The target was the bacterial sensory rhodopsin transducer: MNQEIGRTLWVFPGGNIPSTSTGPEPEYTSRDELCILNVCETDASLEMTIYHSDGDPVGPYPVQVAAQRVRHVRVNDLIDPQAVFLGEPYGVVIRSDVPVFVQVTRLDTRRGGLSGMTTMGFAPD

The starting nanobody, numbered sequentially along its chain, was: QLQLVESGGGLVQAGGSMRLSCAASRNVADDSMGWHRQAPGKQRELVAKIWLETTYYADSVKGRFTISRDNTKNTVYLQMNSLKVEDTAVYYCAALKPGGRDWYWGQGTQVTVSS

Backbone model:
Amino acid sequence: MNQEIGRTLWVFPGGNIPSTSTGPEPEYTSRDELCILNVCETDASLEMTIYHSDGDPVGPYPVQVAAQRVRHVRVNDLIDPQAVFLGEPYGVVIRSDVPVFVQVTRLDTRRGGLSGMTTMGFAPD
Amino acid sequence: QLQLVESGGGLVQAGGSMRLSCAASRNVADDSMGWHRQAPGKQRELVAKIWLETTYYADSVKGRFTISRDNTKNTVYLQMNSLKVEDTAVYYCAALKPGGRDWYWGQGTQVTVSS
């Protein structure tokens, strides 16, 4: 019996790219990253939509992840169709044509500190 | 059962254009649809893929090939312009159902680019 692994829909409502950075760039640049694992033997195409506190959702932001690979995508680097504002709350909805796993990681170097957090995205059944 | 039928292949001179079609036996608007090619002695490679509003192109064809679809006809197209001898291959249409892991492959159509 083959078990399905991964999901094609992921949600992360707690986006917030820290507004400033300290330390050497790019290593210490404050950031939100989407960490996407594709265990399938087929390349994954993903579409991401960013939801804002005030304003219409923006997207899709296309992302590709090769078969049997991981890719880390900095949310800071999403600029087409529109850049994601620093220091503003956002949510992200991610659709994928093949099943994937999505983890979100934040690095925060404000005020000369170094802190990180990570969580899995929520994948509705 | 999904069936994919490619058409439009053949012989073309370098610099020319050709359009491939892939007719699906049922609605594929939500499927990921792709064109792959396999040249003699080489591994099959993804050439172009369309899913929802997103398209992808291999670097070797970017700017020369365009994937599109007509969902009212359940048909996917590959427009190939500025063809090169290196584009010679068997071209396969492929489909992936939403949430699926198994590609459905067409039979393939030969494209031969002569200099």
């Amino acid at each position: 019996m083959n078990q399905e692994i991964g999901r094609t829909l992921w949600v992360f409502p707690g986006g917030n790219i820290p507004s400033t950075s300290t330390g050497p760039e790019p290593e210490y640049t404050s950031r939100d990253e989407l960490c996407i694992l594709n265990v399938c033997e087929t390349d994954a195409s993903l579409e991401m939509t960013i939801y804002h506190s005030d304003g219409d959702p923006v997207g899709p932001y296309p992302v590709q992840v090769a078969a049997q690979r991981v890719r880390h995508v900095r949310v800071n680097d999403l600029i087409d169709p529109q850049a994601v504002f620093l220091g503003e709350p956002y949510g992200v909805v991610i659709r994928s044509d093949v099943p994937v796993f999505v983890q979100v990681t934040r690095l925060d170097t404000r005020r000369g500190g170094l802190s990180g957090m990570t969580t899995m995205g929520f994948a509705p059944d | 059962q999904l069936q994919l039928v490619e058409s439009g292949g053949g012989l073309v001179q370098a610099g020319g254009s050709m359009r491939l079609s892939c007719a699906a036996s049922r609605n594929v608007a939500d499927d990921s649809m792709g064109w792959h090619r396999q040249a003699p002695g080489k591994q099959r490679e993804l050439v172009a893929k369309i899913w929802l509003e997103t398209t992808y192109y291999a670097d070797s064809v970017k700017g020369r090939f365009t994937i599109s679809r007509d969902n009212t006809k359940n048909t996917v197209y590959l427009q190939m312009n500025s063809l090169k001898v290196e584009d010679t291959a068997v071209y396969y249409c492929a489909a992936l159902k939403p949430g699926g892991r198994d590609w459905y492959w067409g039979q393939g159509t030969q494209v031969t680019v002569s200099s």

All structures and binding effects were computed rather than measured.

## Variant 1: Ser32Thr

Ser32Thr added a methyl group in CDR1 of the starting binder, the initial reference, which had no dependable pose or contacts. With this swap, the target was expected to be held more weakly. The pose remained uncertain and offered no explanation.

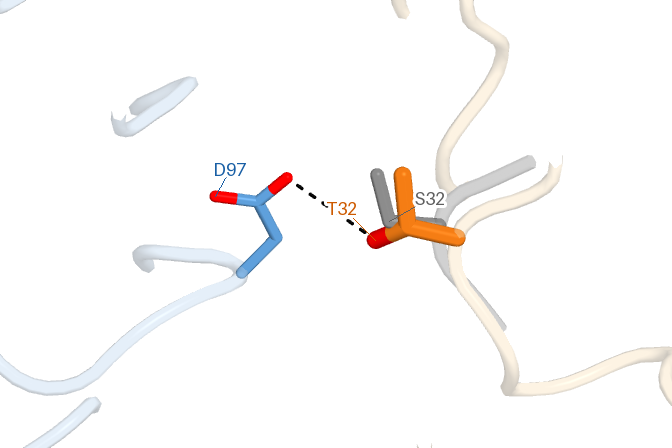
Ser32Thr and target Asp97, with the old side chain in gray, the new in orange and the target residue in blue. Only one of the repeated predictions is pictured each time, with dashes for its possible hydrogen bonds; some don't hold up in repeat predictions, and the text doesn't count them.

## Variant 2: Ser32His

The same serine, its partners unknown, became a bulkier histidine. Weaker binding was computed for Ser32His, again without a reliable pose to interpret.

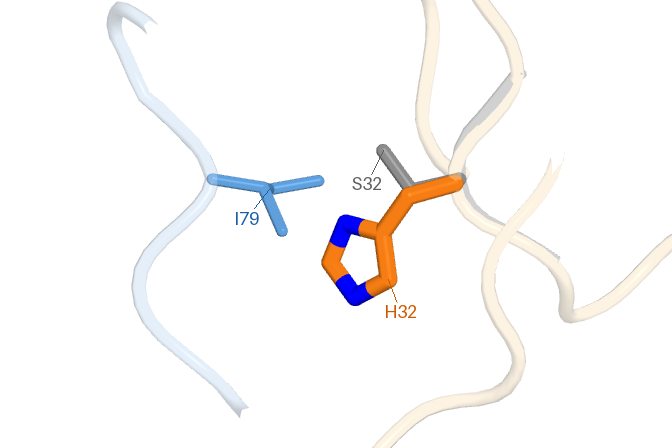
Ser32His and target Ile79, with the old binder laid onto the new pose.

## Variant 3: Glu53Ser

In CDR2, Glu53, also without assignable contacts, became serine. Following Glu53Ser, the complex was predicted to be more stable, and this variant became the reference. A credible pose emerged, with Ser53 hydrogen-bonded to target Glu47, partly through the backbone. Removing a negative charge beside that acidic strand residue probably relieved repulsion.

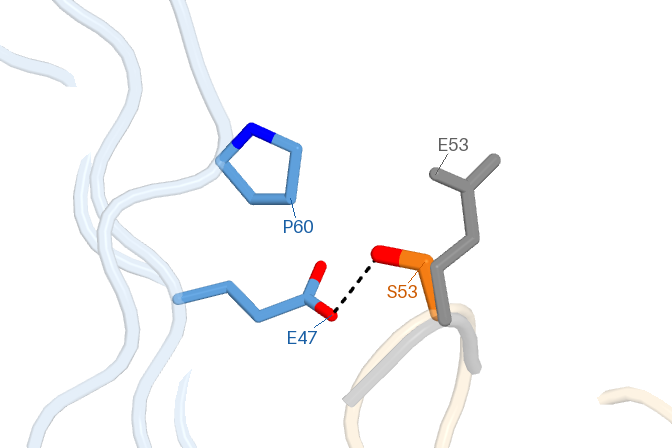
Glu53Ser with target Glu47 and Pro60.

## Variant 4: Thr54Asn and Gly100Trp

Thr54 in CDR2 had packed against and hydrogen-bonded to target Glu47, while Gly100 in CDR3 grazed target Asp97, Val98 and Pro99. Together, Thr54Asn and Gly100Trp made predicted binding weaker. The binder could no longer be placed reliably, perhaps because threonine's fit was lost or tryptophan crowded the target loop.

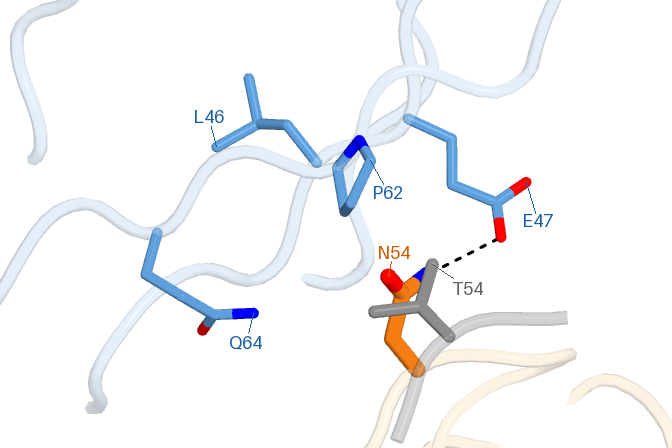
Thr54Asn with target Leu46, Glu47, Pro62 and Gln64.

## Variant 5: Lys49Asp and Leu52Trp

In CDR2, Lys49 had formed a salt bridge with target Asp97 and hydrogen bonds to target Ser45 and the Asp43 backbone. Binder Leu52 lay against target Glu47. With Lys49Asp and Leu52Trp, the target was expected to be held far more weakly. No clear pose survived. Charge reversal beside Asp97 was a plausible cause, though tryptophan's bulk may have contributed.

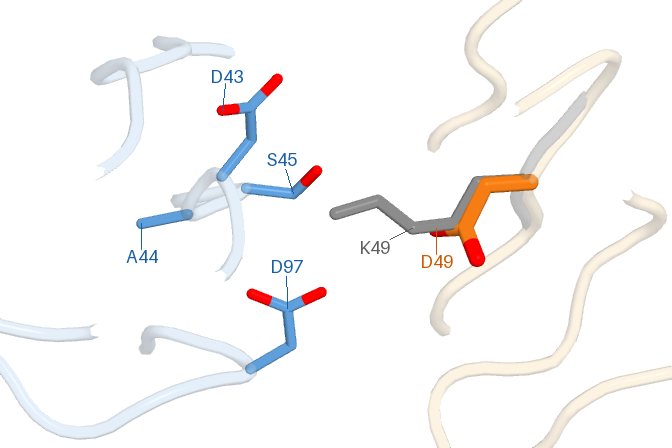
Lys49Asp laid onto the reference pose, with target Asp43, Ser45 and Asp97.

## Variant 6: Gly99Val

Gly99 in CDR3 had brushed target Thr8, Asp97 and Pro99. Weaker binding was computed for Gly99Val. The pose became uncertain, suggesting that the binder loop needed glycine's small size or backbone freedom.

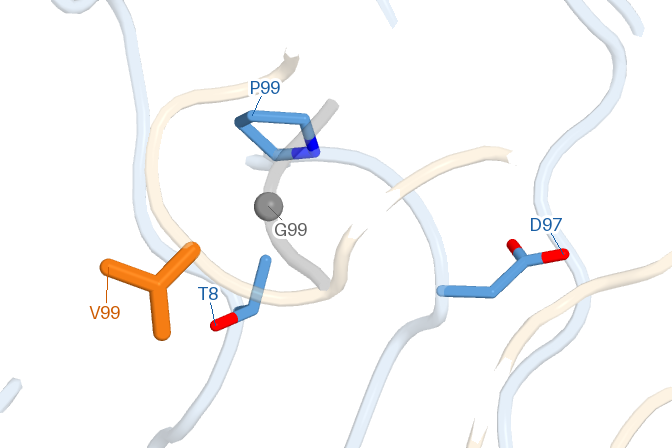
Gly99Val with target Thr8, Asp97 and Pro99.

## Variant 7: Leu96Asn and Gly99Glu

The same glycine became glutamate, while CDR3 Leu96, which had rested on target Thr42, became asparagine. Following both swaps, the modelled complex was far less stable. Its geometry was unresolved, but an added acid near target Asp97, lost glycine flexibility or lost hydrophobic packing could each have contributed.

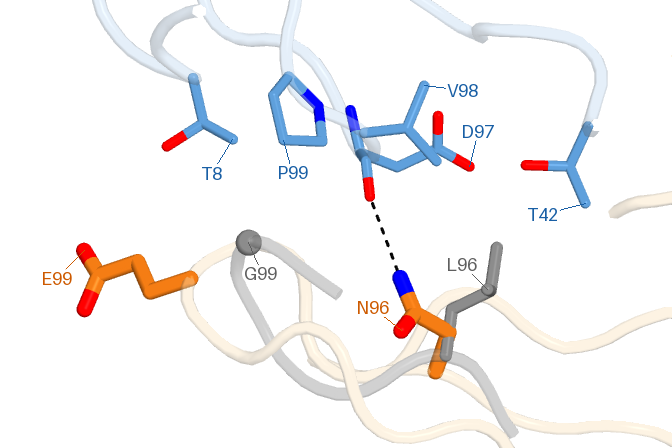
Leu96Asn and Gly99Glu with target Thr8, Thr42, Asp97 and Pro99.

## Variant 8: Trp51Tyr and Ser53Glu

Trp51 in CDR2 had covered target Ser45 to Glu47 and Arg95 to Asp97, while binder Ser53 hydrogen-bonded to Glu47. Trp51Tyr with Ser53Glu made predicted binding far weaker. The pose was unreliable, as in every earlier design bearing Glu53. Renewed repulsion was therefore likely, and tyrosine's own effect remained unknown.

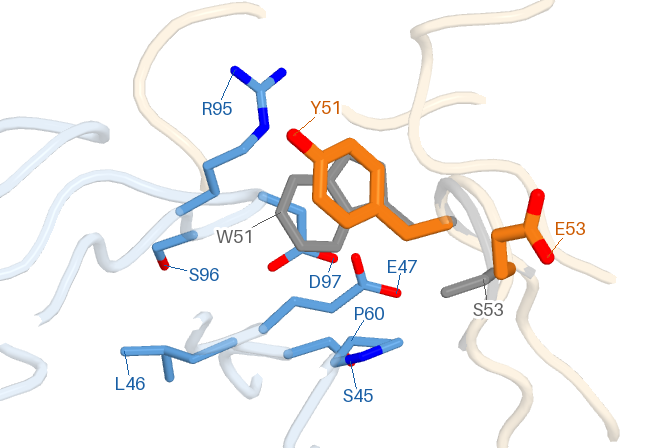
Trp51Tyr and Ser53Glu laid onto the reference pose, with target Ser45, Glu47, Arg95 and Asp97.

## Variant 9: Trp51Phe and Arg101Val

The broadly packed Trp51 became phenylalanine, and CDR3 Arg101 became valine. The arginine had contacted target Cys40 and Pro99, with a backbone hydrogen bond to target Thr42. With both swaps, the target was expected to be held more tightly, making this the reference.

Phe51 retained target Ser45 and Arg95 to Asp97 but gave up Leu46 and Glu47. Val101 kept arginine's contacts, while binder Trp103 lost its packing against Thr42. Smaller side chains may have fitted more comfortably, but the contacts did not explain the gain, and neither swap was isolated.

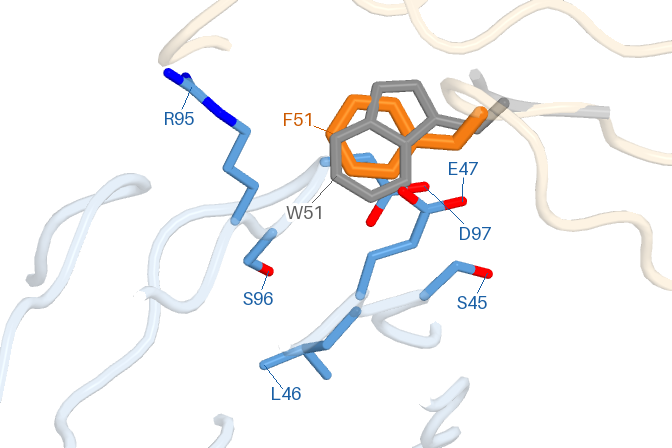
Trp51Phe with target Ser45 to Glu47 and Arg95 to Asp97.

## Variant 10: Ser32His

In this reference, binder Ser32 packed against and hydrogen-bonded to target Asp97. Far weaker binding was computed for Ser32His. No trustworthy pose remained, suggesting that an imidazole ring could not fit where the small hydroxyl had met the acid.

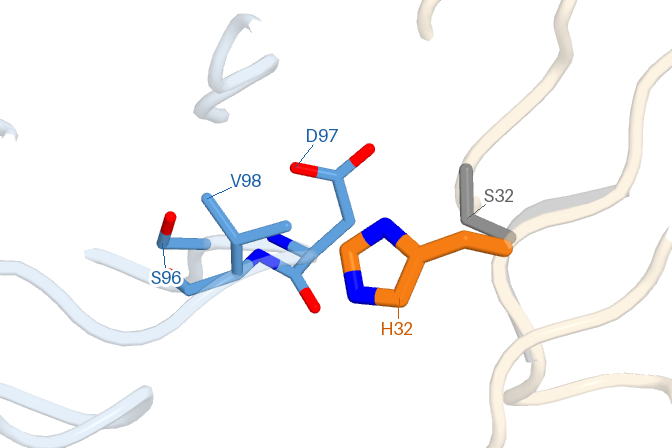
Ser32His laid onto the reference pose, with target Ser96, Asp97 and Val98.

## Variant 11: Lys97Glu

The binder's Lys97, in CDR3, had only skimmed the target's Asp97. Following Lys97Glu, the complex was predicted to be about equally stable, and the swap was not retained. Glutamate made similarly marginal contact, which probably explained the tolerance of charge reversal.

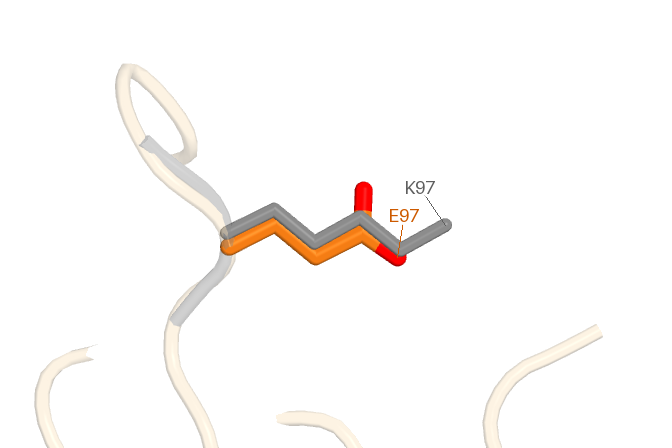
Lys97Glu, with no target residue close enough to be drawn.

## Variant 12: Leu52Ile

Binder Leu52 now lay against target Glu47 and Arg95. Leu52Ile made predicted binding weaker. Isoleucine kept both partners, so the contacts gave no explanation, although branching nearer the backbone may have fitted less well.

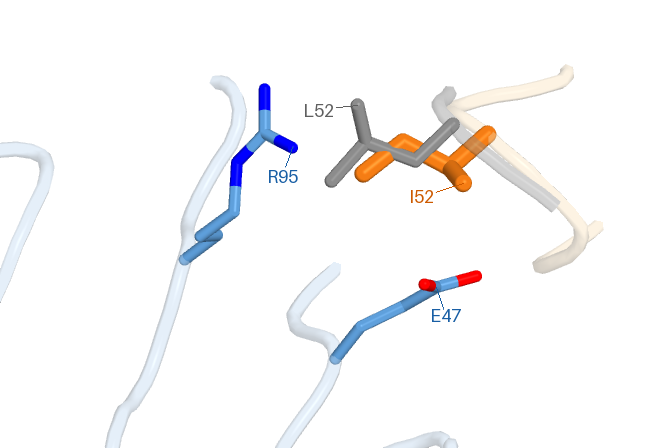
Leu52Ile with target Glu47 and Arg95.

## Variant 13: Lys49Thr and Leu52Gln

The same leucine became glutamine, and binder Lys49, the partner of target Asp43, Ser45 and Asp97, became threonine. With these swaps, the target was expected to be held far more weakly. The pose was undefined. Short, neutral threonine could not supply the salt bridge, a likely cost that was inseparable from the loss of leucine.

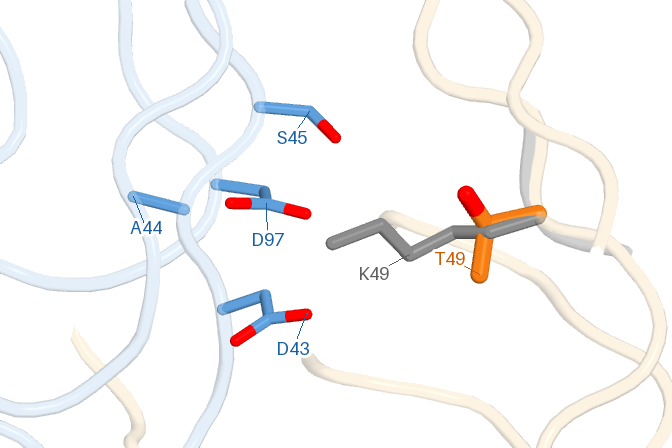
Lys49Thr laid onto the reference pose, with target Asp43, Ser45 and Asp97.

## Variant 14: Leu52Glu

An acid replaced the binder leucine that packed against target Glu47 and Arg95. Weaker binding was computed for Leu52Glu. Glu52 still touched Glu47, bringing like charges together, and no longer packed against Arg95. Both changes probably counted against it.

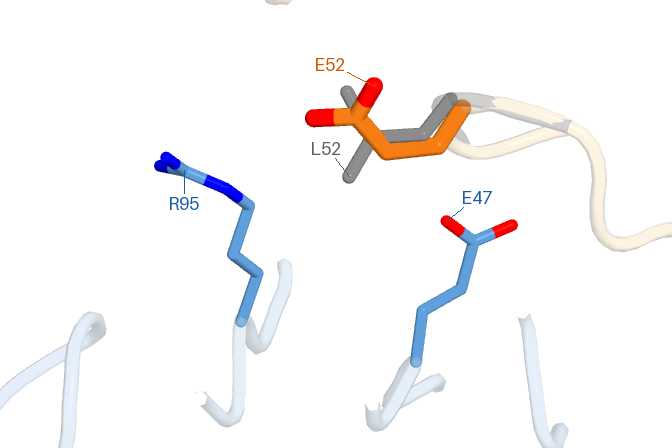
Leu52Glu with target Glu47 and Arg95.

## Variant 15: Phe51Val

Binder Phe51 had spanned target Ser45, Arg95, Ser96 and Asp97. Following Phe51Val, the modelled complex was far less stable. The binder had no settled placement, presumably because valine was too small to cover the surface beneath the ring.

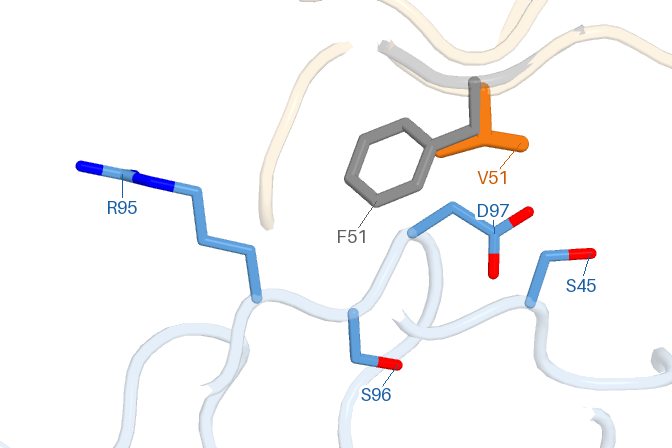
Phe51Val laid onto the reference pose, with target Ser45 and Arg95 to Asp97.

## Variant 16: Tyr56Val

Tyr56 in CDR2 had made only glancing contact with target Gln64. Tyr56Val made predicted binding stronger and was carried forward. Valine lightly touched target Ser45 and Gln64, while Ser45 lost its hydrogen bond from binder Lys49 and its packing with binder Phe51. These contacts did not account for the improvement.

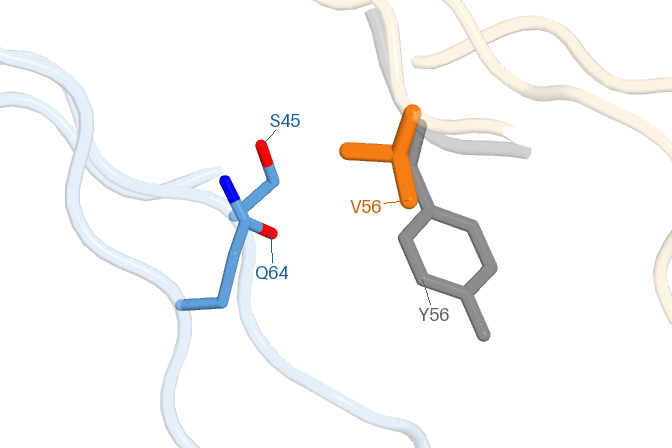
Tyr56Val with target Ser45 and Gln64.

## Variant 17: Thr55Pro and Gly100Lys

Thr55 in CDR2 had no persistent target contact, and binder Gly100 grazed target Asp97 to Pro99. With Thr55Pro and Gly100Lys, the target was expected to be held more tightly, and both entered the reference.

Pro55 also lacked a steady partner, Lys100 brushed target Glu4 and Pro99, and binder Val101 lost its packing against Pro99. Proline may have stiffened CDR2, or lysine may have complemented the nearby acid, but their effects were not separated.

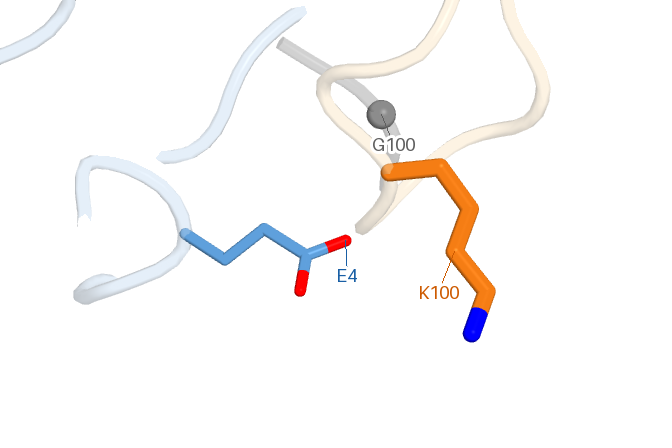
Gly100Lys with target Glu4.

## Variant 18: Val101Arg

Binder Val101, by now resting against target Glu4, reverted to arginine. Essentially unaltered binding was computed for Val101Arg, so valine stayed. Arginine packed against target Cys40 and hydrogen-bonded to the backbone of target Gln3, apparently an even exchange.

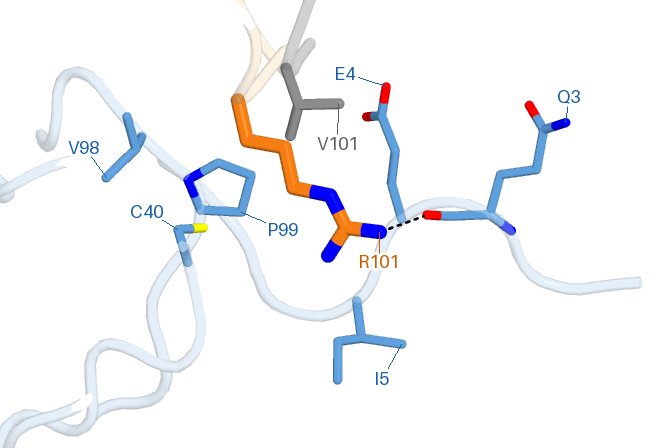
Val101Arg with target Gln3, Glu4, Cys40 and Pro99.

## The resulting design

The best design was variant 17: QLQLVESGGGLVQAGGSMRLSCAASRNVADDSMGWHRQAPGKQRELVAKIFLSTPVYADSVKGRFTISRDNTKNTVYLQMNSLKVEDTAVYYCAALKPGKVDWYWGQGTQVTVSS

It carried Trp51Phe, Glu53Ser, Thr55Pro, Tyr56Val, Gly100Lys and Arg101Val. Its predicted binding was far better than that of the starting nanobody, although confidence in the modelled interface was only moderate.

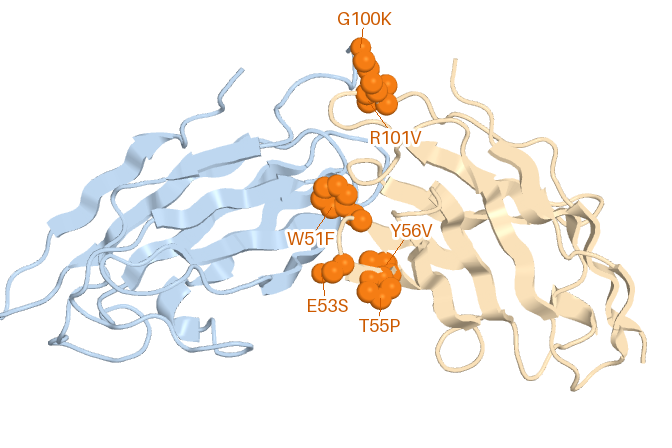
The final complex, with the target in pale blue, the binder in pale orange and side chains that differ from the start as orange spheres.

## What the predictions favored

The modelled interface rested mainly on CDR2 and centred on two target acids, Glu47 and Asp97. At Glu47, the predictions favored small, neutral hydrogen-bonding partners, supplied by binder Ser53 and Thr54, the latter also packing against target Pro62. At Asp97, they favored a small hydroxyl at binder position 32 and probably a positive charge at 49, whose lysine also bonded to the target's Asp43 backbone. Packing around target Arg95 was best served by an aromatic ring at binder position 51 and leucine at 52. In CDR3, glycine was preferred at 99, whereas 97 tolerated either charge and 101 accepted valine or arginine.

The predictions argued against acids at binder positions 52 and 53 and, on evidence from paired swaps only, at 49 and 99. They also disfavored enlarging binder Ser32 or Gly99, changing the branching of Leu52, and replacing the ring at position 51 with a small aliphatic side chain.